Biochemist: The target is a Rhodobacterales co-chaperone DjlA N-terminal domain-containing protein: MFSELLTRLTQPRPLPLPDTDARLALAALLVRVAKSDNNFAFEEVRQIDRILAERYGLSPVAAAKLRAQAQKMEPQAPATADFARSVKAAVPYADRSAVVAALWSVIVSDGAEKPEEAVVLAEIAGVLGVSTEDLEKG

The starting nanobody is: QVQLVETGGGLVQPGGSLKLSCAASGSSFSKYSTGWYRQAPGKQRELVATMNTYGQTYSEDSVKGRFTISRDNAKNTVYLQMNSLKPEDTAVYYCNADNVYRPGSDYWGQGTQVTVSS

Where do they meet?

Structural biologist: Mainly on target helices. Binder Ser33, Asn52 and Thr53 hydrogen-bond to target Glu54, while CDR3 lies against target Arg50, Ile51 and Ala102. Numbering runs sequentially along each chain. Every structure and effect on binding here is computed rather than measured.

Biochemist: Does binding get worse or better with Tyr54→Ile, Val100→Phe, Tyr101→Val and Arg102→Phe?

Structural biologist: Worse, by prediction. Binder Val100 and Tyr101 originally rest against target Ile51. Redistributing their bulk may spoil that fit, but the variant cannot be placed reliably.

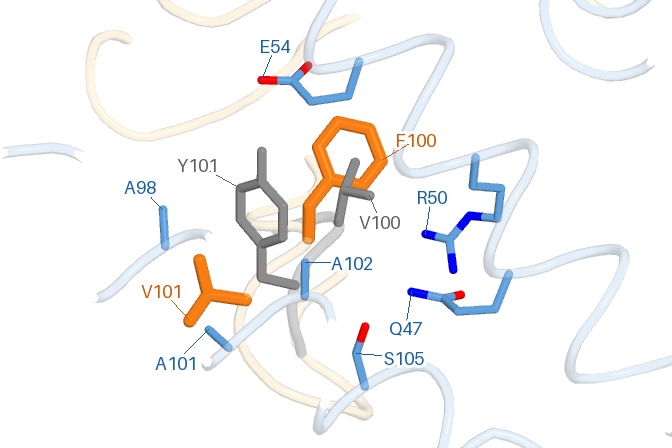
Val100→Phe and Tyr101→Val by target Arg50 and Ala102, with old side chains gray, new ones orange and target residues blue. These views use one predicted model apiece and draw its polar contacts as dashes; the discussion ignores those that don't recur across predictions.

Biochemist: Is the Tyr54→Asn, Tyr58→Trp, Asp98→Tyr, Val100→Ile variant the better binder?

Structural biologist: No, predicted comparable, so the starting design stays. Binder Tyr98 packs against target Arg50 in place of the aspartate's salt bridge. Binder Asp106 gains bridges to target Arg46 and Arg50, perhaps compensating.

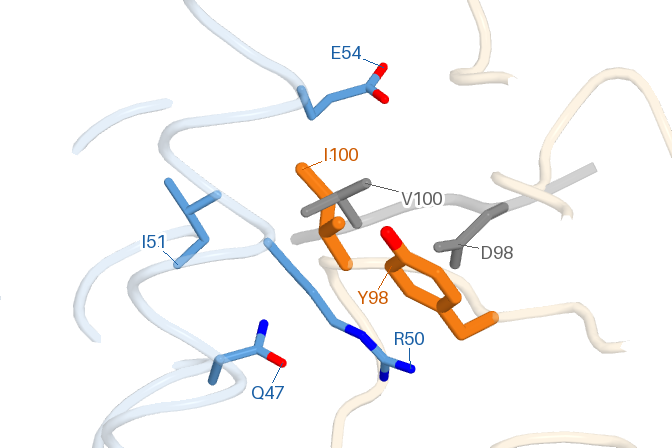
Val100→Ile and Asp98→Tyr beside target Gln47 and Arg50.

Biochemist: Will Ser33→Lys, Asn52→Gln, Tyr101→Leu and Arg102→Thr weaken binding?

Structural biologist: Yes, it is predicted worse, with no dependable pose. Longer side chains at binder positions 33 and 52 may break their hydrogen bonds to target Glu54, though the CDR3 swaps could also matter.

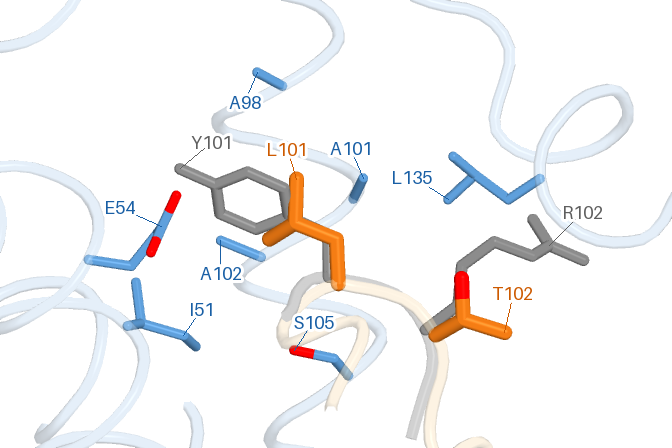
Tyr101→Leu and Arg102→Thr near target Ile51 and Ala101.

Biochemist: Do Tyr58→Trp, Asp98→Phe, Val100→Tyr and Tyr101→Lys disrupt association?

Structural biologist: No, predicted association improves greatly, making this the best design so far. The pose shifts: binder Phe98 lies against target Gln47, Arg50 and Ile51, and binder Tyr100 against target Ile51, Glu54, Arg55 and Ala102. Binder Lys101 meets target Ala98, and binder Trp58 target Pro60. The CDR3 rings plausibly cover exposed hydrocarbon, including the stems of charged side chains, but no swap earns individual credit.

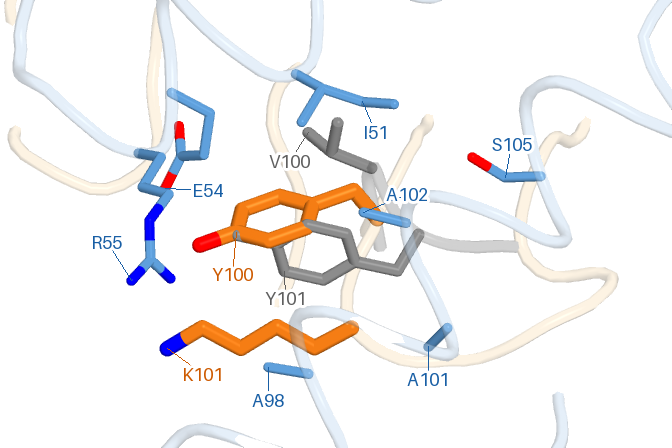
Val100→Tyr and Tyr101→Lys among target Ile51, Arg55 and Ala98.

Biochemist: Building on that, do Thr53→Lys and Ser105→Ala help or hurt?

Structural biologist: They are predicted to hurt badly, leaving no convincing complex. Binder Thr53 hydrogen-bonds to target Glu54 through both backbone and hydroxyl. Lysine offers a complementary charge but probably cannot reproduce that geometry.

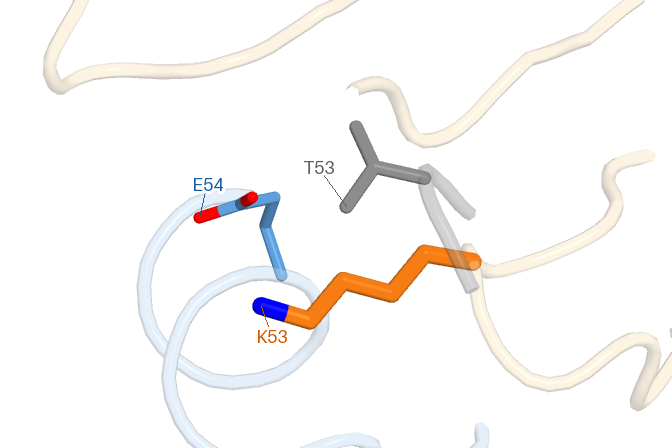
Thr53→Lys beside target Glu54.

Biochemist: Is Ser33→Asp with Thr53→Tyr, Trp58→Phe and Ser105→Leu an improvement?

Structural biologist: No, predicted far worse, with placement uncertain. The binder loses its threonine again, and its new Asp33 might repel target Glu54.

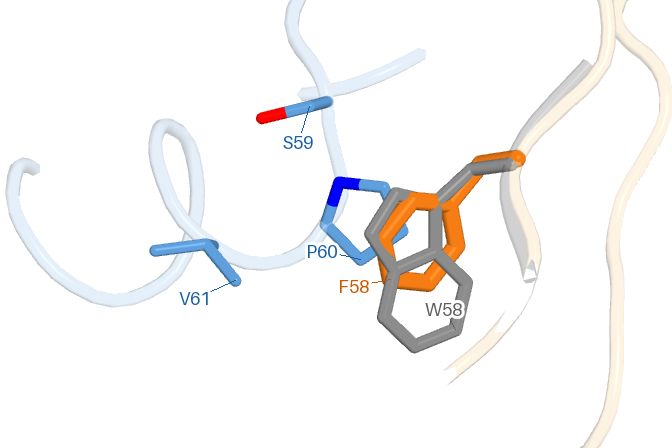
Trp58→Phe near target Ser59 and Pro60.

Biochemist: Is the Tyr32→Phe, Tyr100→Leu variant going to bind worse?

Structural biologist: Yes, far worse in the prediction, and without a settled pose. Binder Tyr32 only grazes the target, so suspicion falls on binder Leu100, which may be too small to span target Ile51, Arg55 and Ala102.

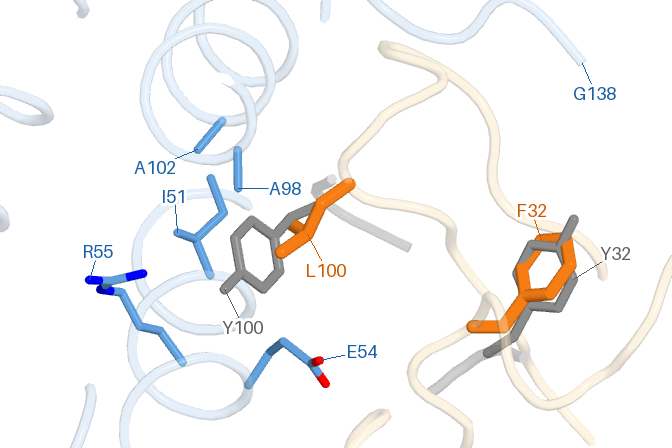
Tyr100→Leu and Tyr32→Phe with target Ile51, Arg55 and Gly138.

Biochemist: Do Thr53→Pro, Phe98→Asp, Lys101→Phe and Arg102→Gly disrupt association?

Structural biologist: Yes, severely, as modelled, and the new contacts are unclear. Proline lacks both groups that hydrogen-bond to target Glu54, aspartate removes a packing ring, and glycine forfeits binder Arg102's salt bridge to target Glu136.

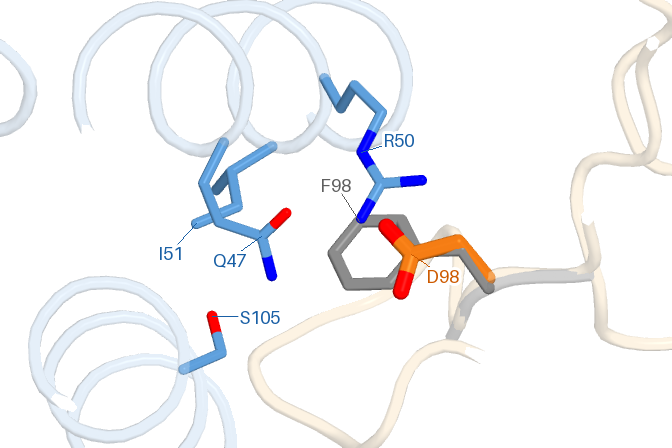
Phe98→Asp beside target Gln47, Arg50 and Ile51.

Biochemist: Is binding worse or better with Thr50→Pro, Asn96→Leu, Ser105→Gly and Tyr107→His?

Structural biologist: Much worse, by prediction, with no trustworthy arrangement. Leucine cannot replace binder Asn96's hydrogen bond to target Arg50, and proline might distort the binder's backbone.

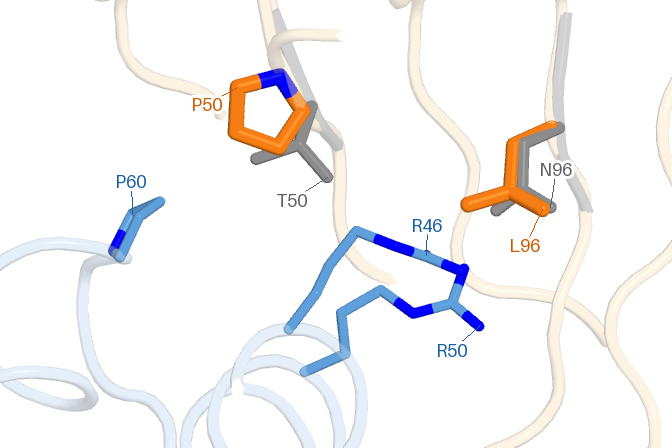
Asn96→Leu and Thr50→Pro with target Arg50 and Pro60.

Biochemist: Do Tyr32→Arg, Ser33→His, Phe98→Leu and Pro103→Ile make a better binder?

Structural biologist: No, predicted far worse. Losing binder Phe98's broad face against target Arg50 and Ile51 may contribute, but with no clear pose the cause stays open.

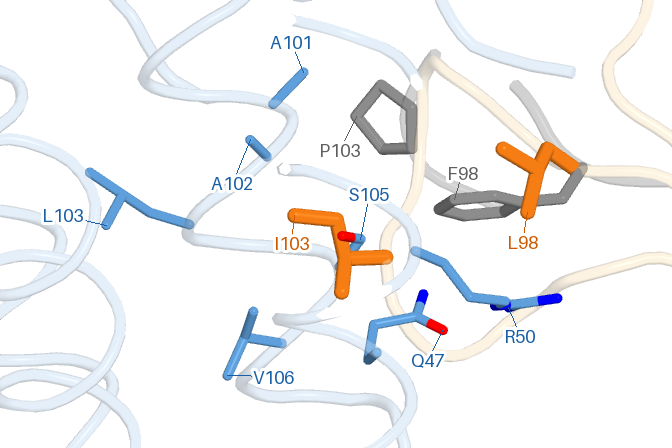
Pro103→Ile and Phe98→Leu near target Arg50 and Ala101.

Biochemist: Will Tyr32→Lys, Lys101→Gly, Asp106→Thr and Tyr107→Asp weaken binding?

Structural biologist: Yes, the expected loss is large, and the binder finds no definite position. The swaps remove binder Asp106's salt bridge to target Arg50 and binder Lys101's side chain beside target Ala98; either could matter.

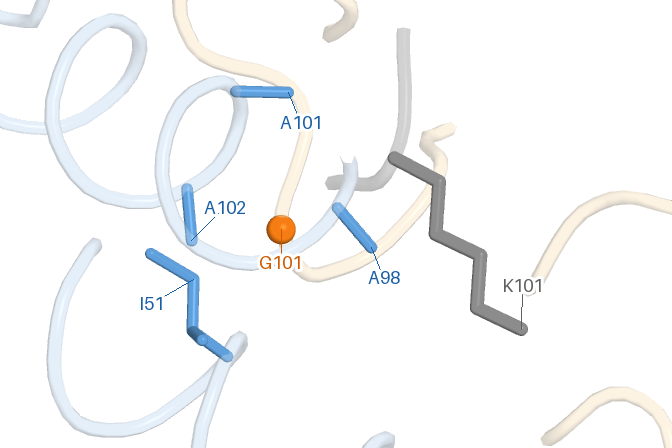
Lys101→Gly beside target Ala98.

Biochemist: Do Tyr100→His and Tyr107→Ser disrupt association?

Structural biologist: Yes, predicted association drops sharply, leaving the pose unresolved. Histidine is smaller and more polar than tyrosine, perhaps covering target Ile51 poorly. Serine also removes the ring resting on target Gly138.

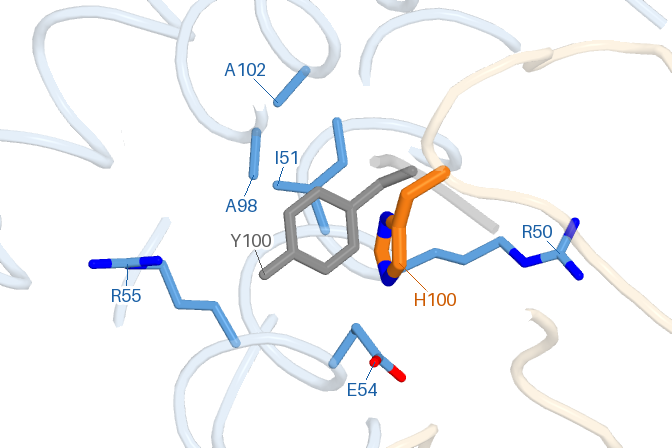
Tyr100→His among target Ile51, Glu54 and Arg55.

Biochemist: Do Asn96→Tyr and Tyr107→Arg make binding worse or better?

Structural biologist: Far worse, as computed. Binder Tyr96 touches target Arg50 without asparagine's hydrogen bond, and binder Arg107 only brushes target Gly138. Binder Phe98 also loses contact with target Gln47, suggesting wider loosening.

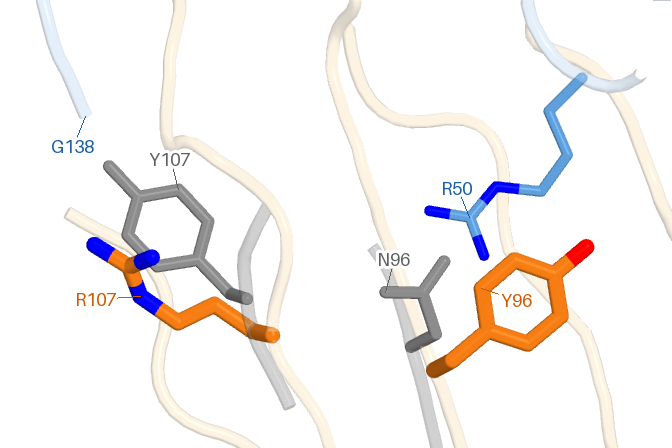
Asn96→Tyr and Tyr107→Arg with target Arg50 and Gly138.

Biochemist: Is the Trp58→Tyr, Tyr100→Ile variant better?

Structural biologist: No, predicted much worse, with no credible placement. Both swaps shrink packing side chains, and branched isoleucine probably cannot match tyrosine's reach toward target Arg55.

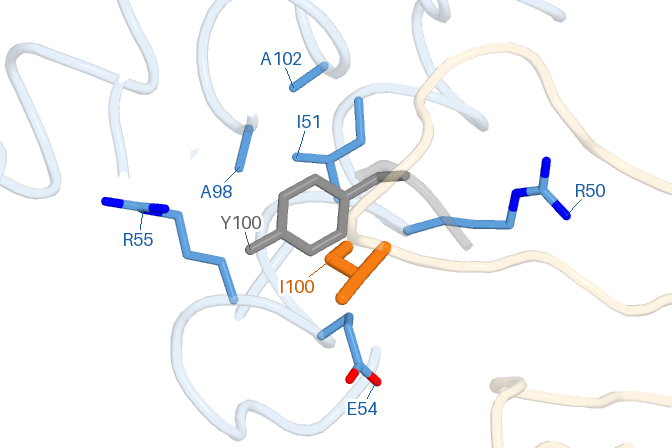
Tyr100→Ile near target Ile51, Arg55 and Ala102.

Biochemist: Is the Arg102→Tyr, Pro103→Ile variant going to bind worse?

Structural biologist: No, predicted better, and it becomes the best design so far. Binder Tyr102 gives up the salt bridge to target Glu136 but lies along target residues 136 to 138. Binder Ile103 keeps proline's packing against target Ala101, Trp104, Leu135 and Lys137, and adds a backbone hydrogen bond to target Glu136. Unlike proline, isoleucine has a backbone NH, which may help the loops pair.

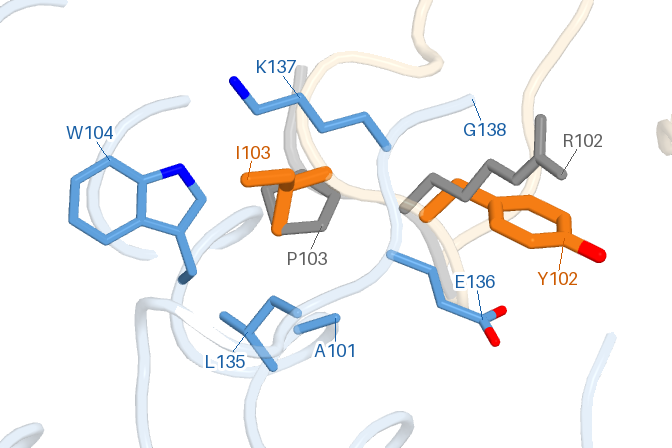
Pro103→Ile and Arg102→Tyr against target Trp104, Leu135 and Glu136.

Biochemist: From there, do Tyr54→Lys, Gln56→Thr, Thr57→Ser and Tyr102→Leu disrupt association?

Structural biologist: No, predicted association improves, and all four carry forward. Binder Leu102 covers the same target residues as tyrosine, so a ring seems unnecessary there. The three new CDR2 residues make no consistent target contact, and the contacts do not explain the gain.

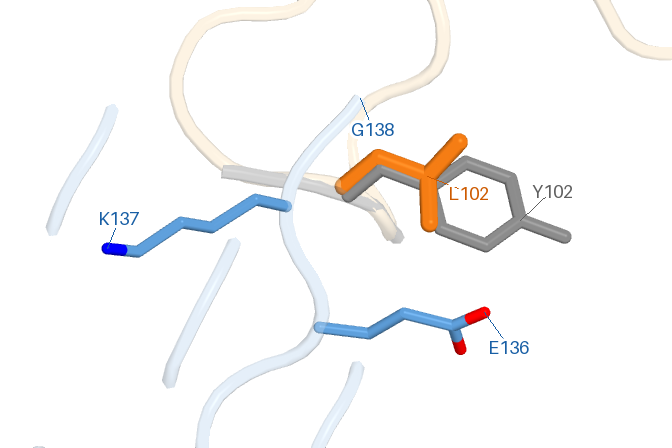
Tyr102→Leu along target Glu136, Lys137 and Gly138.

Biochemist: Does binding get worse or better with Phe29→Ile and Gly104→Pro?

Structural biologist: Worse, by prediction. Neither position has much target contact before or after, yet binder Phe98 loses target Gln47 and binder Ile103 loses target Lys137. Proline may constrain CDR3 unfavorably, or the CDR1 swap may act indirectly.

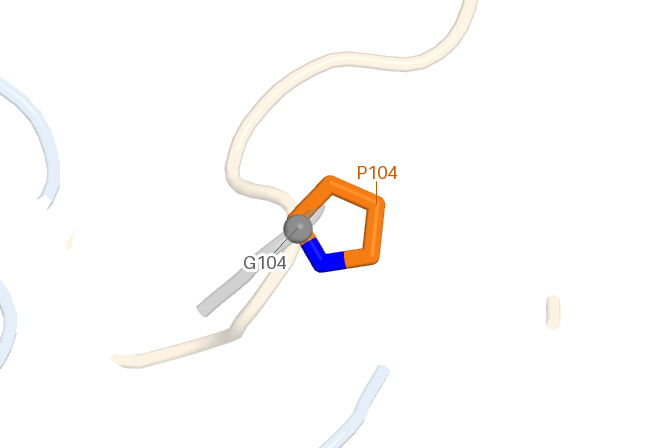
Gly104→Pro, with no target residue near enough to draw.

Biochemist: Is the Ile103→Ser, Gly104→Leu, Ser105→Ala, Asp106→Gln variant the better binder?

Structural biologist: No, predicted far worse, with no reliable complex. Serine offers little hydrophobic surface to target Trp104 and Leu135, and neutral glutamine cannot keep the salt bridge to target Arg50. Both plausibly contribute.

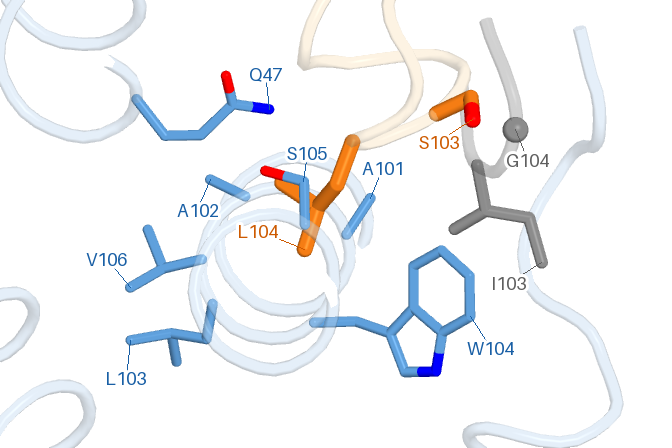
Ile103→Ser and Gly104→Leu near target Ala101 and Trp104.

Biochemist: Which design comes out best overall?

Structural biologist: The one carrying Tyr54→Lys, Gln56→Thr, Thr57→Ser, Tyr58→Trp, Asp98→Phe, Val100→Tyr, Tyr101→Lys, Arg102→Leu and Pro103→Ile. It is predicted to bind far better than the start, with moderate confidence in its interface.

Its sequence is: QVQLVETGGGLVQPGGSLKLSCAASGSSFSKYSTGWYRQAPGKQRELVATMNTKGTSWSEDSVKGRFTISRDNAKNTVYLQMNSLKPEDTAVYYCNAFNYKLIGSDYWGQGTQVTVSS

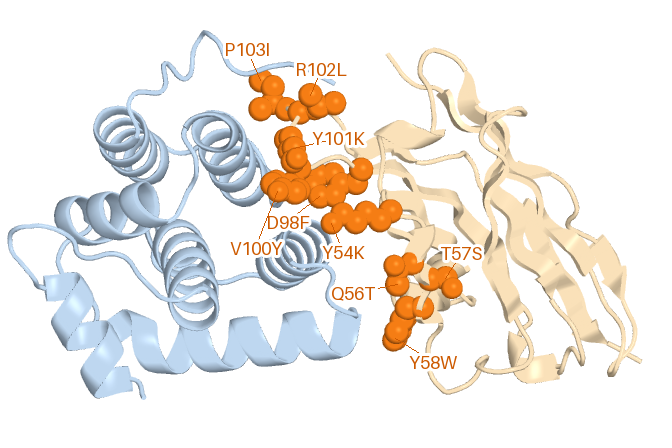
The final complex, with the target pale blue, the binder pale orange and side chains changed from the start as orange spheres.

Biochemist: So what does this target want from a binder?

Structural biologist: The predictions favor broad CDR3 packing surrounded by polar anchors. Binder Phe98 and Tyr100 lay aromatic rings around target Ile51. Binder Leu102 and Ile103 bring hydrophobic side chains to the target's terminal loop, with backbone hydrogen bonds from position 103. Binder Lys101 rests on target Ala98, and binder Trp58 on target Pro60. The anchors are binder Thr53's hydroxyl and backbone at target Glu54, and binder Asn96's amide and Asp106's negative charge at target Arg50.

Because the swaps come in groups, each preference is an inference. Still, the predictions argue against replacing those anchors, shrinking the rings at binder positions 98 and 100, or giving up the binder's flexible Gly104.